Target, the ubiquitin-like domain of DNA-DAMAGE INDUCIBLE 1 from Arabidopsis thaliana: MRITVMTAGEQIITLDVDSQETVENVKALLEVESNVPIQQQQLLYNGNEMGNSDKLSALGVKDDDLLMMMVSNASS
Starting binder, a nanobody: QVQLVESGGGSVQAGGSLRLSCAASGTTDNIVVRGWFRQAPGKEREGVAALWLRNGAVYYADSVKGRFTVSLDNAKNTVYLQMNSLKPEDTALYYCAAFAMYRGGDSDPVVYVYWGQGTQVTVSA

The two are predicted to dock like this:
């Protein structure tokens, strides 16, 4: 399954992942590609935050879908 | 092509309110997200709010949640950011953005980001 992740910094990352993949593993892949630490990643699908233990298929993510990564740099 | 024009910025005292507008023109059929971002001097650009056009869901950054509200006027193709209870920390150059997704051929979808020129918001103590 191919998904596209858009970051707030205009970075566009395409991942090829299994539909049973967890969000936390997706964040690990995105950390490598984006240099954004996993702790600072907020992944959104259709405006809903994706939980780390959720599977992509359980959230309804499909091939060629768009995810958005928001980045928190705040210590609070 | 999409053109974005921000307006409504200015100077206010802490506790004040401002409403920003972002009018979009051109070929807007492929836009999936309309968003507001801001950049204070010496800081990285940060997301403030985003509206998913498909389902109307809105994301707000924790720092603005409860104070800022996004709305859409479909007829004018305009997104608004209502900013209430403004703080000096909200001082920044505010940008609207449109995220378009184009699906074509047998290659990966192409995602394009369109930015406005920005509108200054200054909140004095």
């Amino acid at each position: 399954m191919r998904i596209t992740v858009m970051t707030a910094g205009e970075q566009i990352i395409t991942l090829d992942v299994d539909s049973q993949e967890t969000v936390e593993n997706v964040k690990a892949l995105l950390e490598v590609e984006s240099n954004v630490p996993i702790q600072q990643q907020q992944l959104l699908y259709n405006g809903n935050e994706m939980g780390n233990s959720d599977k992509l298929s359980a959230l309804g993510v499909k091939d060629d879908d768009l995810l958005m990564m928001m980045v928190s740099n705040a210590s609070s | 092509q999409v053109q974005l024009v921000e307006s409504g910025g200015g100077s206010v005292q802490a506790g004040g309110s401002l409403r920003l507008s972002c009018a979009a023109s051109g070929t807007t059929d492929n836009i999936v997200v309309r968003g507001w971002f801001r950049q204070a001097p010496g800081k990285e650009r940060e997301g403030v709010a985003a509206l998913w056009l498909r389902n109307g869901a809105v994301y707000y950054a924790d720092s603005v949640k409860g104070r800022f509200t996004v709305s859409l006027d479909n007829a004018k193709n305009t997104v608004y950011l209502q900013m209430n209870s403004l703080k000096p920390e909200d001082t920044a150059l505010y940008y609207c953005a449109a995220f378009a997704m184009y699906r074509g051929g047998d290659s990966d979808p192409v995602v394009y980001v369109y930015w406005g020129q920005g509108t200054q918001v200054t909140v004095s103590a």

The target offered a greasy patch on its strands, made up of M6, L44, L66, M68 and M70, with A8 in a loop beside it. Around that lay polar and charged neighbors: R2, E10, Q42, N46 and D64. In the starting model, the nanobody covered the patch with V33 from CDR1, W52 and Y59 from CDR2, and F99, M101, V111 and V113 from CDR3. N55 reached the backbone of the target's N46, while D108 paired with R2. Both chains are numbered sequentially, not by an antibody scheme. None of this has been tried at the bench; structures and outcomes alike are model predictions, so whether any version really binds is unknown. Each design below was built on the incumbent, meaning the best so far, and compared with it.

The first design combined R54S in CDR2 with D108P in CDR3. R54 had only grazed the target's N46, whereas D108 packed against R2 and formed a salt bridge with it. The pair was predicted to be helpful and became the incumbent. S54 had no lasting contact, and P108 lay only lightly against R2 and D64. The binder's R103 gained a salt bridge with the target's D65. One possible reason is that removing the acid at 108 eased repulsion from D64, but the two substitutions were not separated.

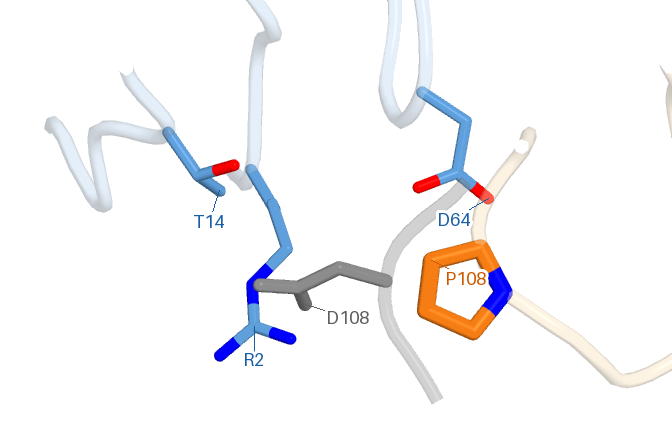
Close-up of D108P, with the old side chain gray, the new one orange, and the target's R2 and D64 among the residues in blue. Each close-up shows one of several predicted models, with close polar atoms joined by dashes; the text goes by what most predictions agree on, which may be fewer bonds.

Next came V32A + Y59F + M101V + S107R. V32 had brushed L66, Y59 hydrogen-bonded to Q42 and packed on L44 and M70, M101 packed on L66, and S107 skimmed D64. This design scored above the incumbent and replaced it. F59 kept the packing but gave up the hydrogen bond, V101 still covered L66, and R107 sat loosely by R2 and D64. R103 lost its salt bridge with D65, while F37 and P109 gained packing on M70 and L66. With four substitutions at once, the contacts don't show which one mattered.

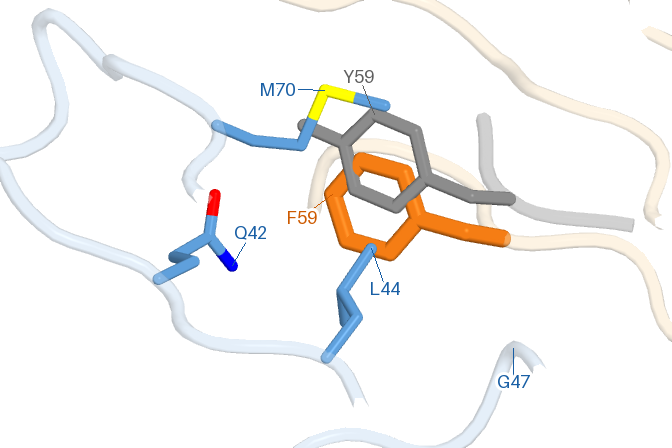
Close-up of Y59F beside the target's Q42, L44, G47 and M70.

F59Y + F99W then changed two aromatic residues. F59 was packing on the target's Q42, L44 and M70, and F99 on M6 and M68. The result was predicted to be harmless, level with the incumbent, which stayed in place. Y59 recovered the hydrogen bond to Q42, and W99 held on to both methionines. Swapping one aromatic for another probably preserved most of the greasy contact.

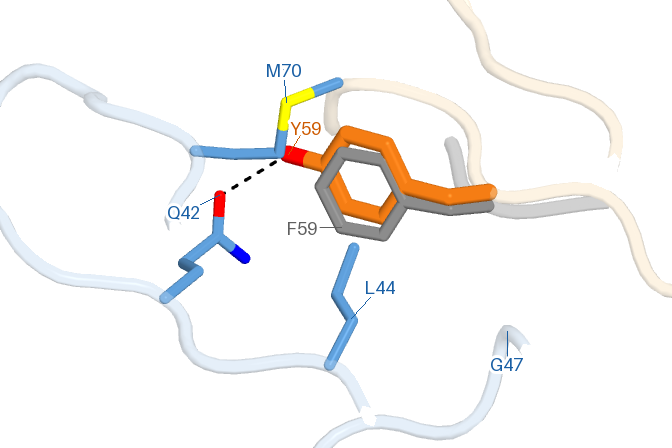
Close-up of F59Y beside the target's Q42, L44, G47 and M70.

F59G + F99I went at the same two residues, with the same contacts at stake, but took away both rings. Surprisingly, this also scored about level, and the incumbent was kept. G59 merely grazed L44, G47 and M70, while I99 still packed on M6 and M68. The whole pose had shifted: W52 reached Y45, and the backbones of Y60 and D62 bonded to Q42, but F37, P109 and V111 each lost a contact. Those new contacts may have offset the losses.

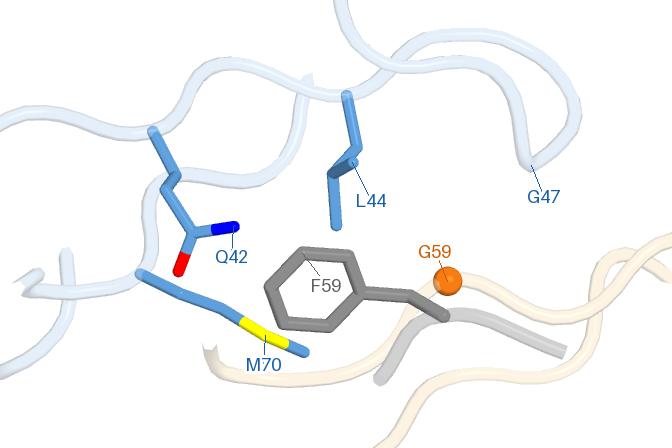
Close-up of F59G beside the target's Q42, L44, G47 and M70.

F59I + V111G paired the CDR2 position with one in CDR3, where V111 packed on the target's M6 and I12. A large loss was predicted, so the incumbent stood. The model no longer gave a dependable placement, leaving no new contacts to read. Glycine has no side chain to cover M6 and I12, which may be part of the reason, though I59 can't be ruled out.

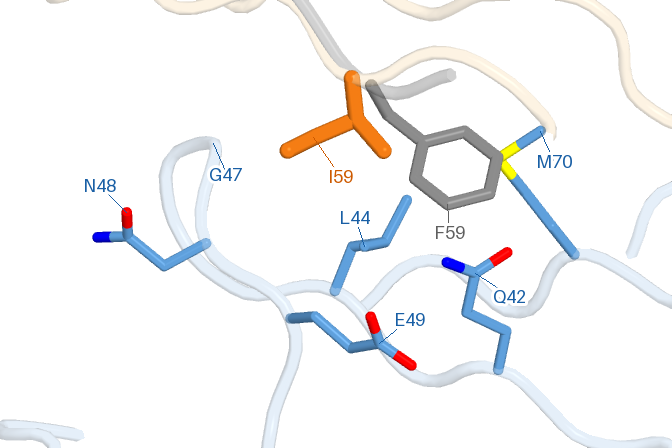
Close-up of F59I, with the target's Q42, L44, E49 and M70 among the residues drawn.

V101D + R103I altered two CDR3 residues. V101 packed on the target's L66, and R103 hydrogen-bonded to the backbone of D64. The design scored far below the incumbent and was dropped, with no trustworthy pose to inspect. A plausible reading is charge: the pair put an acid against greasy L66, close to the target's own D64 and D65, and removed a positive charge from the same area.

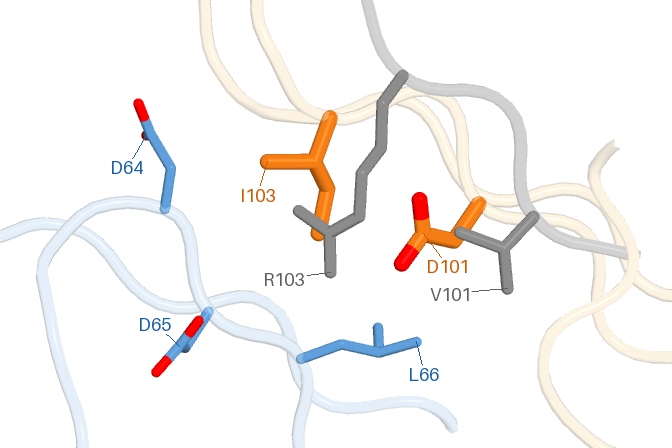
Close-up of V101D and R103I beside the target's D64, D65 and L66.

F59Y + R107D returned to tyrosine at 59, where F59 packed on Q42, L44 and M70, and reversed the charge at 107, where R107 made only slight contact with R2 and D64. It was predicted to be harmless, neither gain nor loss, and the incumbent remained. Y59 again bonded to Q42, D107 touched the same two residues just as lightly, and V33 packed on M68. Perhaps R107 was contributing too little at this stage to be missed.

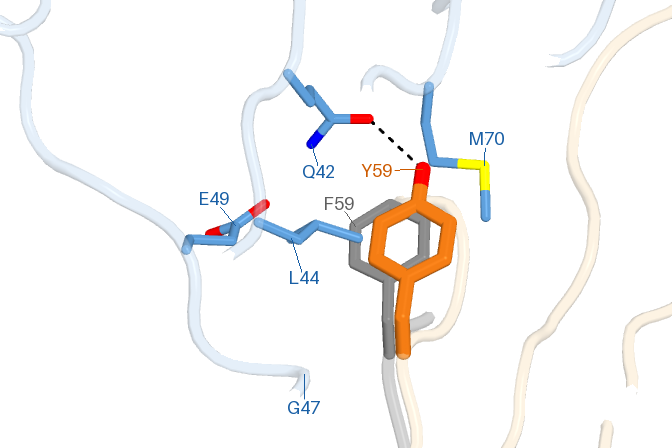
Close-up of F59Y beside the target's Q42, L44, G47, E49 and M70.

W52Y + V110E followed. W52 in CDR2 packed on the target's L44, N46, G47 and M68; V110 in CDR3 touched nothing consistently. This was a predicted gain, and both substitutions were carried forward. Y52 kept L44, N46 and G47 but let go of M68, which V33 picked up, while W115 lost its packing on E10. E110 made no steady contact either. Tyrosine, smaller and more polar than tryptophan, may suit the mixed surface around N46, but V110E was not tested apart.

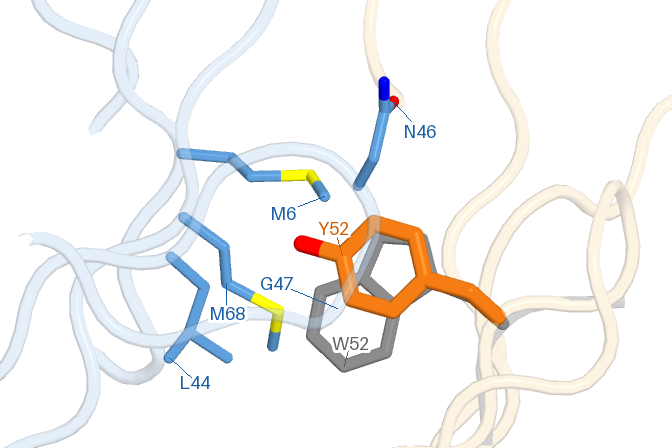
Close-up of W52Y beside the target's M6, L44, N46, G47 and M68.

Y52P + N55S changed two CDR2 residues: Y52, packed on L44, N46 and G47, and N55, whose side chain hydrogen-bonded to the backbone of N46. The pair was predicted to be severely harmful, and the incumbent was retained. No reliable interface came out of the model. Proline lacks the aromatic ring, and serine is shorter than asparagine, so either contact could have suffered.

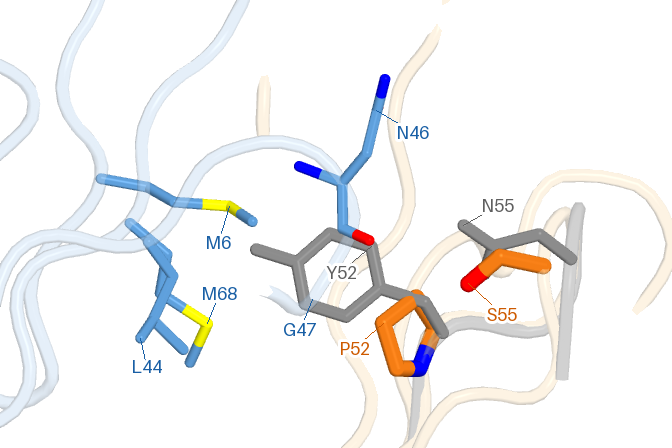
Close-up of Y52P and N55S, laid onto the earlier design's pose, beside the target's L44, N46, G47 and M68.

A57N + P109K was next. A57 in CDR2 packed on the target's G47, and P109 in CDR3 packed on T4 and D64. The design scored above the incumbent and took its place. N57 kept G47 and added a side-chain hydrogen bond to the backbone of N46, something alanine cannot do, which may explain part of the gain. K109 only brushed I12. Elsewhere, F99 gained A8 and R107 packed on R2 despite their like charges, while R103 lost its bond to D64 and P108 its packing on R2.

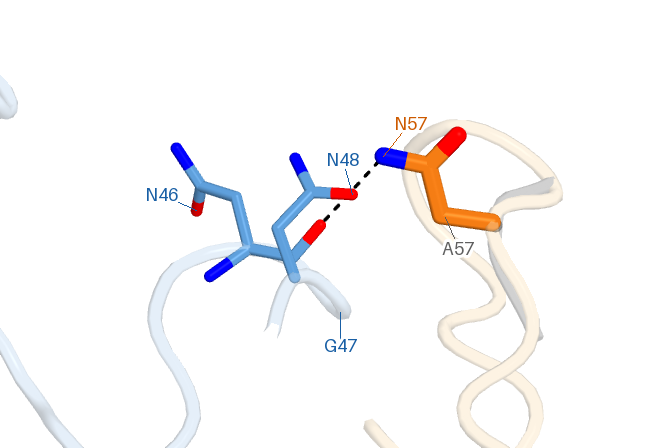
Close-up of A57N beside the target's N46, G47 and N48.

F59K + V111N put polar side chains at two greasy positions. F59 now packed on Q42, L44, E49 and M70, and V111 on M6 and I12. The predicted loss was large, so nothing was carried forward. The pose could not be trusted. Lysine's charge and asparagine's polarity both look poorly matched to those oily neighbors, though the blame can't be divided.

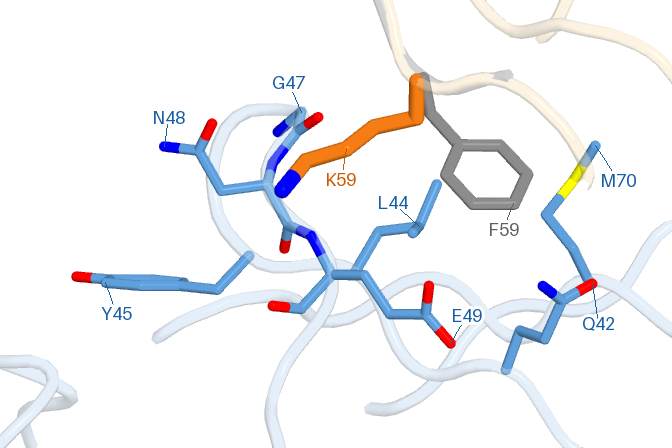
Close-up of F59K, laid onto the earlier design's pose, with the target's Q42, L44, E49 and M70 among the residues drawn.

V33S + F99Y involved CDR1 and CDR3. V33 packed on the target's M68, and F99 on A8 and M68. This scored far below the incumbent, which stayed. S33 hardly met M68, while Y99 packed on M6 and M68 but not A8. The framework residue E46 also lost its contacts with S72 and N73. Serine is small and polar, so weaker cover over M68 is a reasonable suspicion.

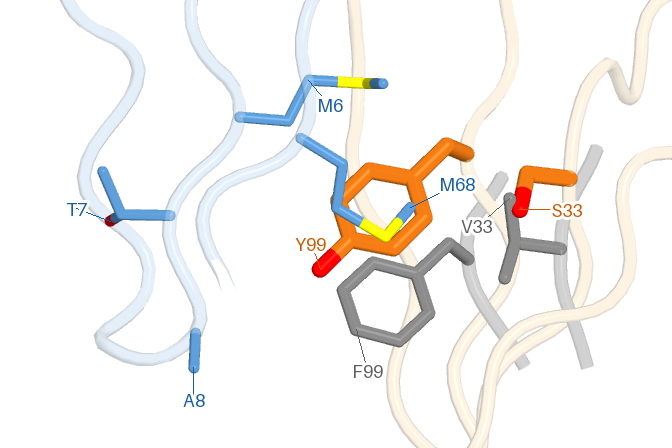
Close-up of V33S and F99Y beside the target's M6, T7, A8 and M68.

F59M + R107I + Y112K + V113Y was a broader change. F59 packed on Q42, L44, E49 and M70; R107 packed on R2 and D64 and had a salt bridge with D64; Y112 grazed E10; and V113 packed on A8 and E10, with its backbone bonded to E10. It was predicted to be strongly harmful and was discarded, without a usable pose. Isoleucine cannot make the charge pair with D64, but that is one candidate among four.

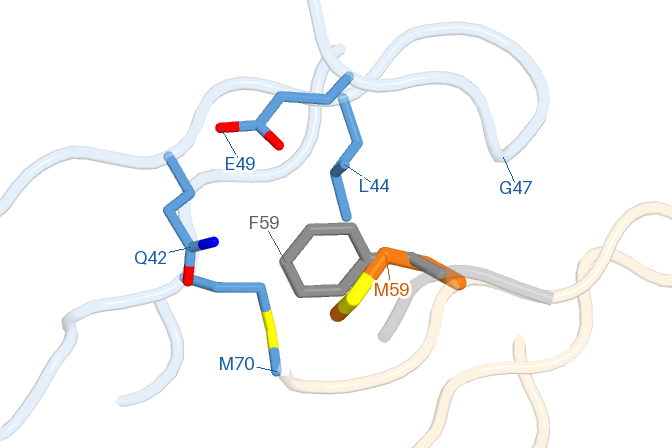
Close-up of F59M beside the target's Q42, L44, G47, E49 and M70.

V58I + A100L enlarged two side chains with little role at the interface: V58 in CDR2 only brushed G47, and A100 in CDR3 had no steady contact. The prediction was harmless, with no real change, and the incumbent stayed. I58 and L100 behaved like their predecessors, although Y52 gained packing on M68. Little contact was at stake, which probably explains the tie.

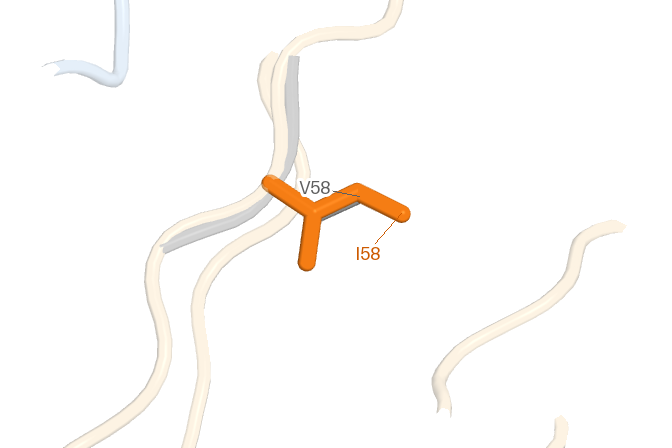
Close-up of V58I, where no target residue is close enough to be drawn.

Y52W + R107S restored tryptophan at 52, where Y52 packed on L44, N46 and G47, and removed the arginine that packed on R2 and D64 and paired with D64. This was a plain predicted loss, and the incumbent held. W52 regained M68, and S107 kept a hydrogen bond to D64. Uncharged serine could not replace the salt bridge, a likely contributor, but the tryptophan may have mattered too.

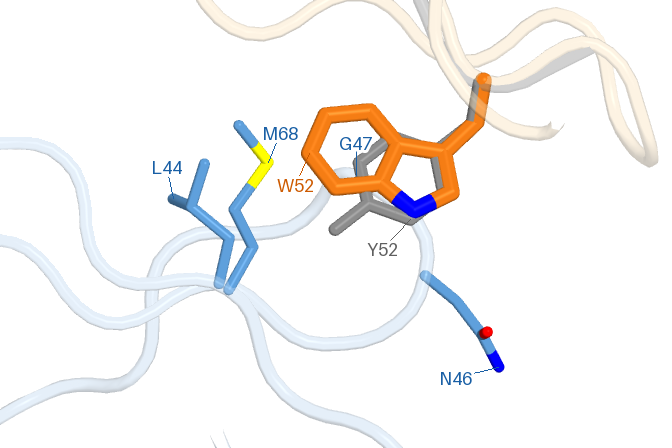
Close-up of Y52W beside the target's L44, N46, G47 and M68.

N57D + F59Y + D106Y + K109Y touched four positions. N57 bonded to the backbone of N46 and packed on G47, F59 packed on Q42, L44, E49 and M70, D106 skimmed D64, and K109 skimmed I12. The design scored far below the incumbent and went no further, and its pose was too uncertain to interpret. F59Y had been harmless in earlier company, so the other three are likelier suspects, but no contact settles it.

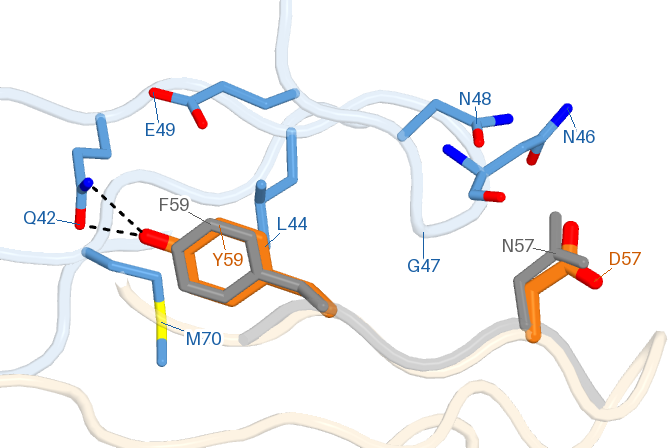
Close-up of N57D and F59Y, with the target's Q42, L44, N46, G47 and M70 among the residues drawn.

F59N + F99M replaced both phenylalanines, the first packed on Q42, L44, E49 and M70, the second on A8 and M68. A severe loss was predicted, and the incumbent was unchanged. Again the model offered no firm placement. Polar asparagine is a poor match for L44 and M70, which may have contributed alongside the change at 99.

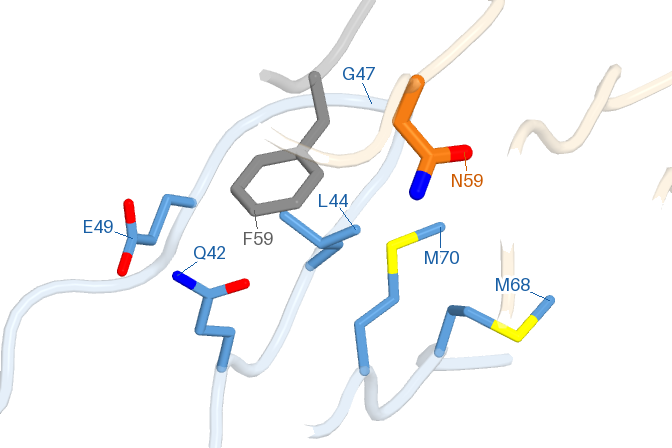
Close-up of F59N, with the target's Q42, L44, M68 and M70 among the residues drawn.

D29S + D106G removed two acids. D29 in CDR1 had no steady contact, and D106 in CDR3 only skimmed the target's D64. It was predicted to be harmless, on a par with the incumbent, which was not replaced. S29 still touched nothing, and G106 stayed just as marginal. Neither acid seems to have been doing much.

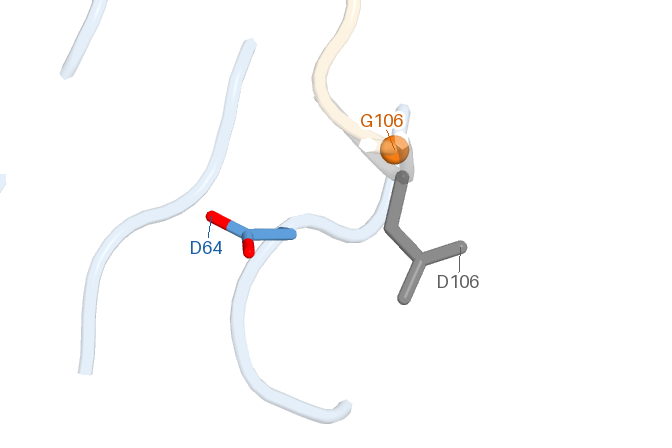
Close-up of D106G beside the target's D64.

The overall best was therefore the design that brought in A57N + P109K, on top of R54S, D108P, V32A, Y59F, M101V, S107R, W52Y and V110E. It scored far above the starting nanobody, with moderate confidence in its modelled interface.
Best design: QVQLVESGGGSVQAGGSLRLSCAASGTTDNIAVRGWFRQAPGKEREGVAALYLSNGNVFYADSVKGRFTVSLDNAKNTVYLQMNSLKPEDTALYYCAAFAVYRGGDRPKEVYVYWGQGTQVTVSA

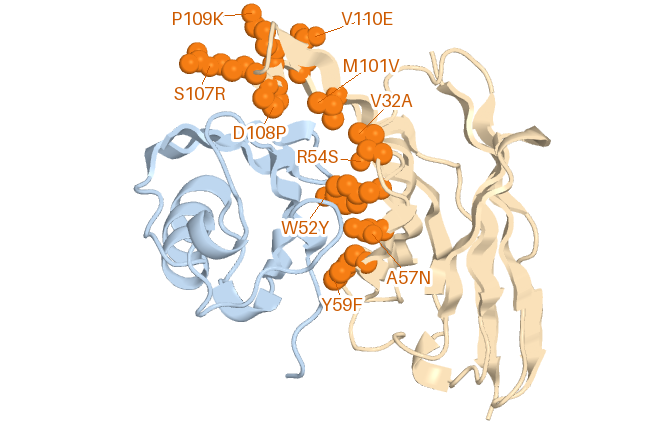
The whole final complex, with the target pale blue, the binder pale orange, and the side chains that differ from the start shown as orange spheres.

So what does this target want? The predictions favor a greasy center with polar contacts at its edge. Position 59 should probably be aromatic, to cover L44 and M70: F and Y both did well, while I, K, M and N appeared only in heavily losing combinations. Glycine there was tolerated once, in a shifted pose, so the rule isn't absolute. V111, over M6 and I12, is best left hydrophobic, since G and N both featured in large losses. V33 suits M68, and F99 suits the same area; W or I at 99 was tolerated, but Y and M went down with their partners. At 101, M or V fits L66, and an acid looks risky.

At the edge, tyrosine at 52 and asparagines at 55 and 57 are favored around N46 and G47. An arginine at 107 seems worth keeping once it pairs with D64, though before that an acid there cost nothing. Positions 29, 58 and 100 look forgiving, as does 106 toward glycine. Nearly every verdict comes from substitutions made together, so single changes at 59, 99, 107 and 111 would be the most informative to model next.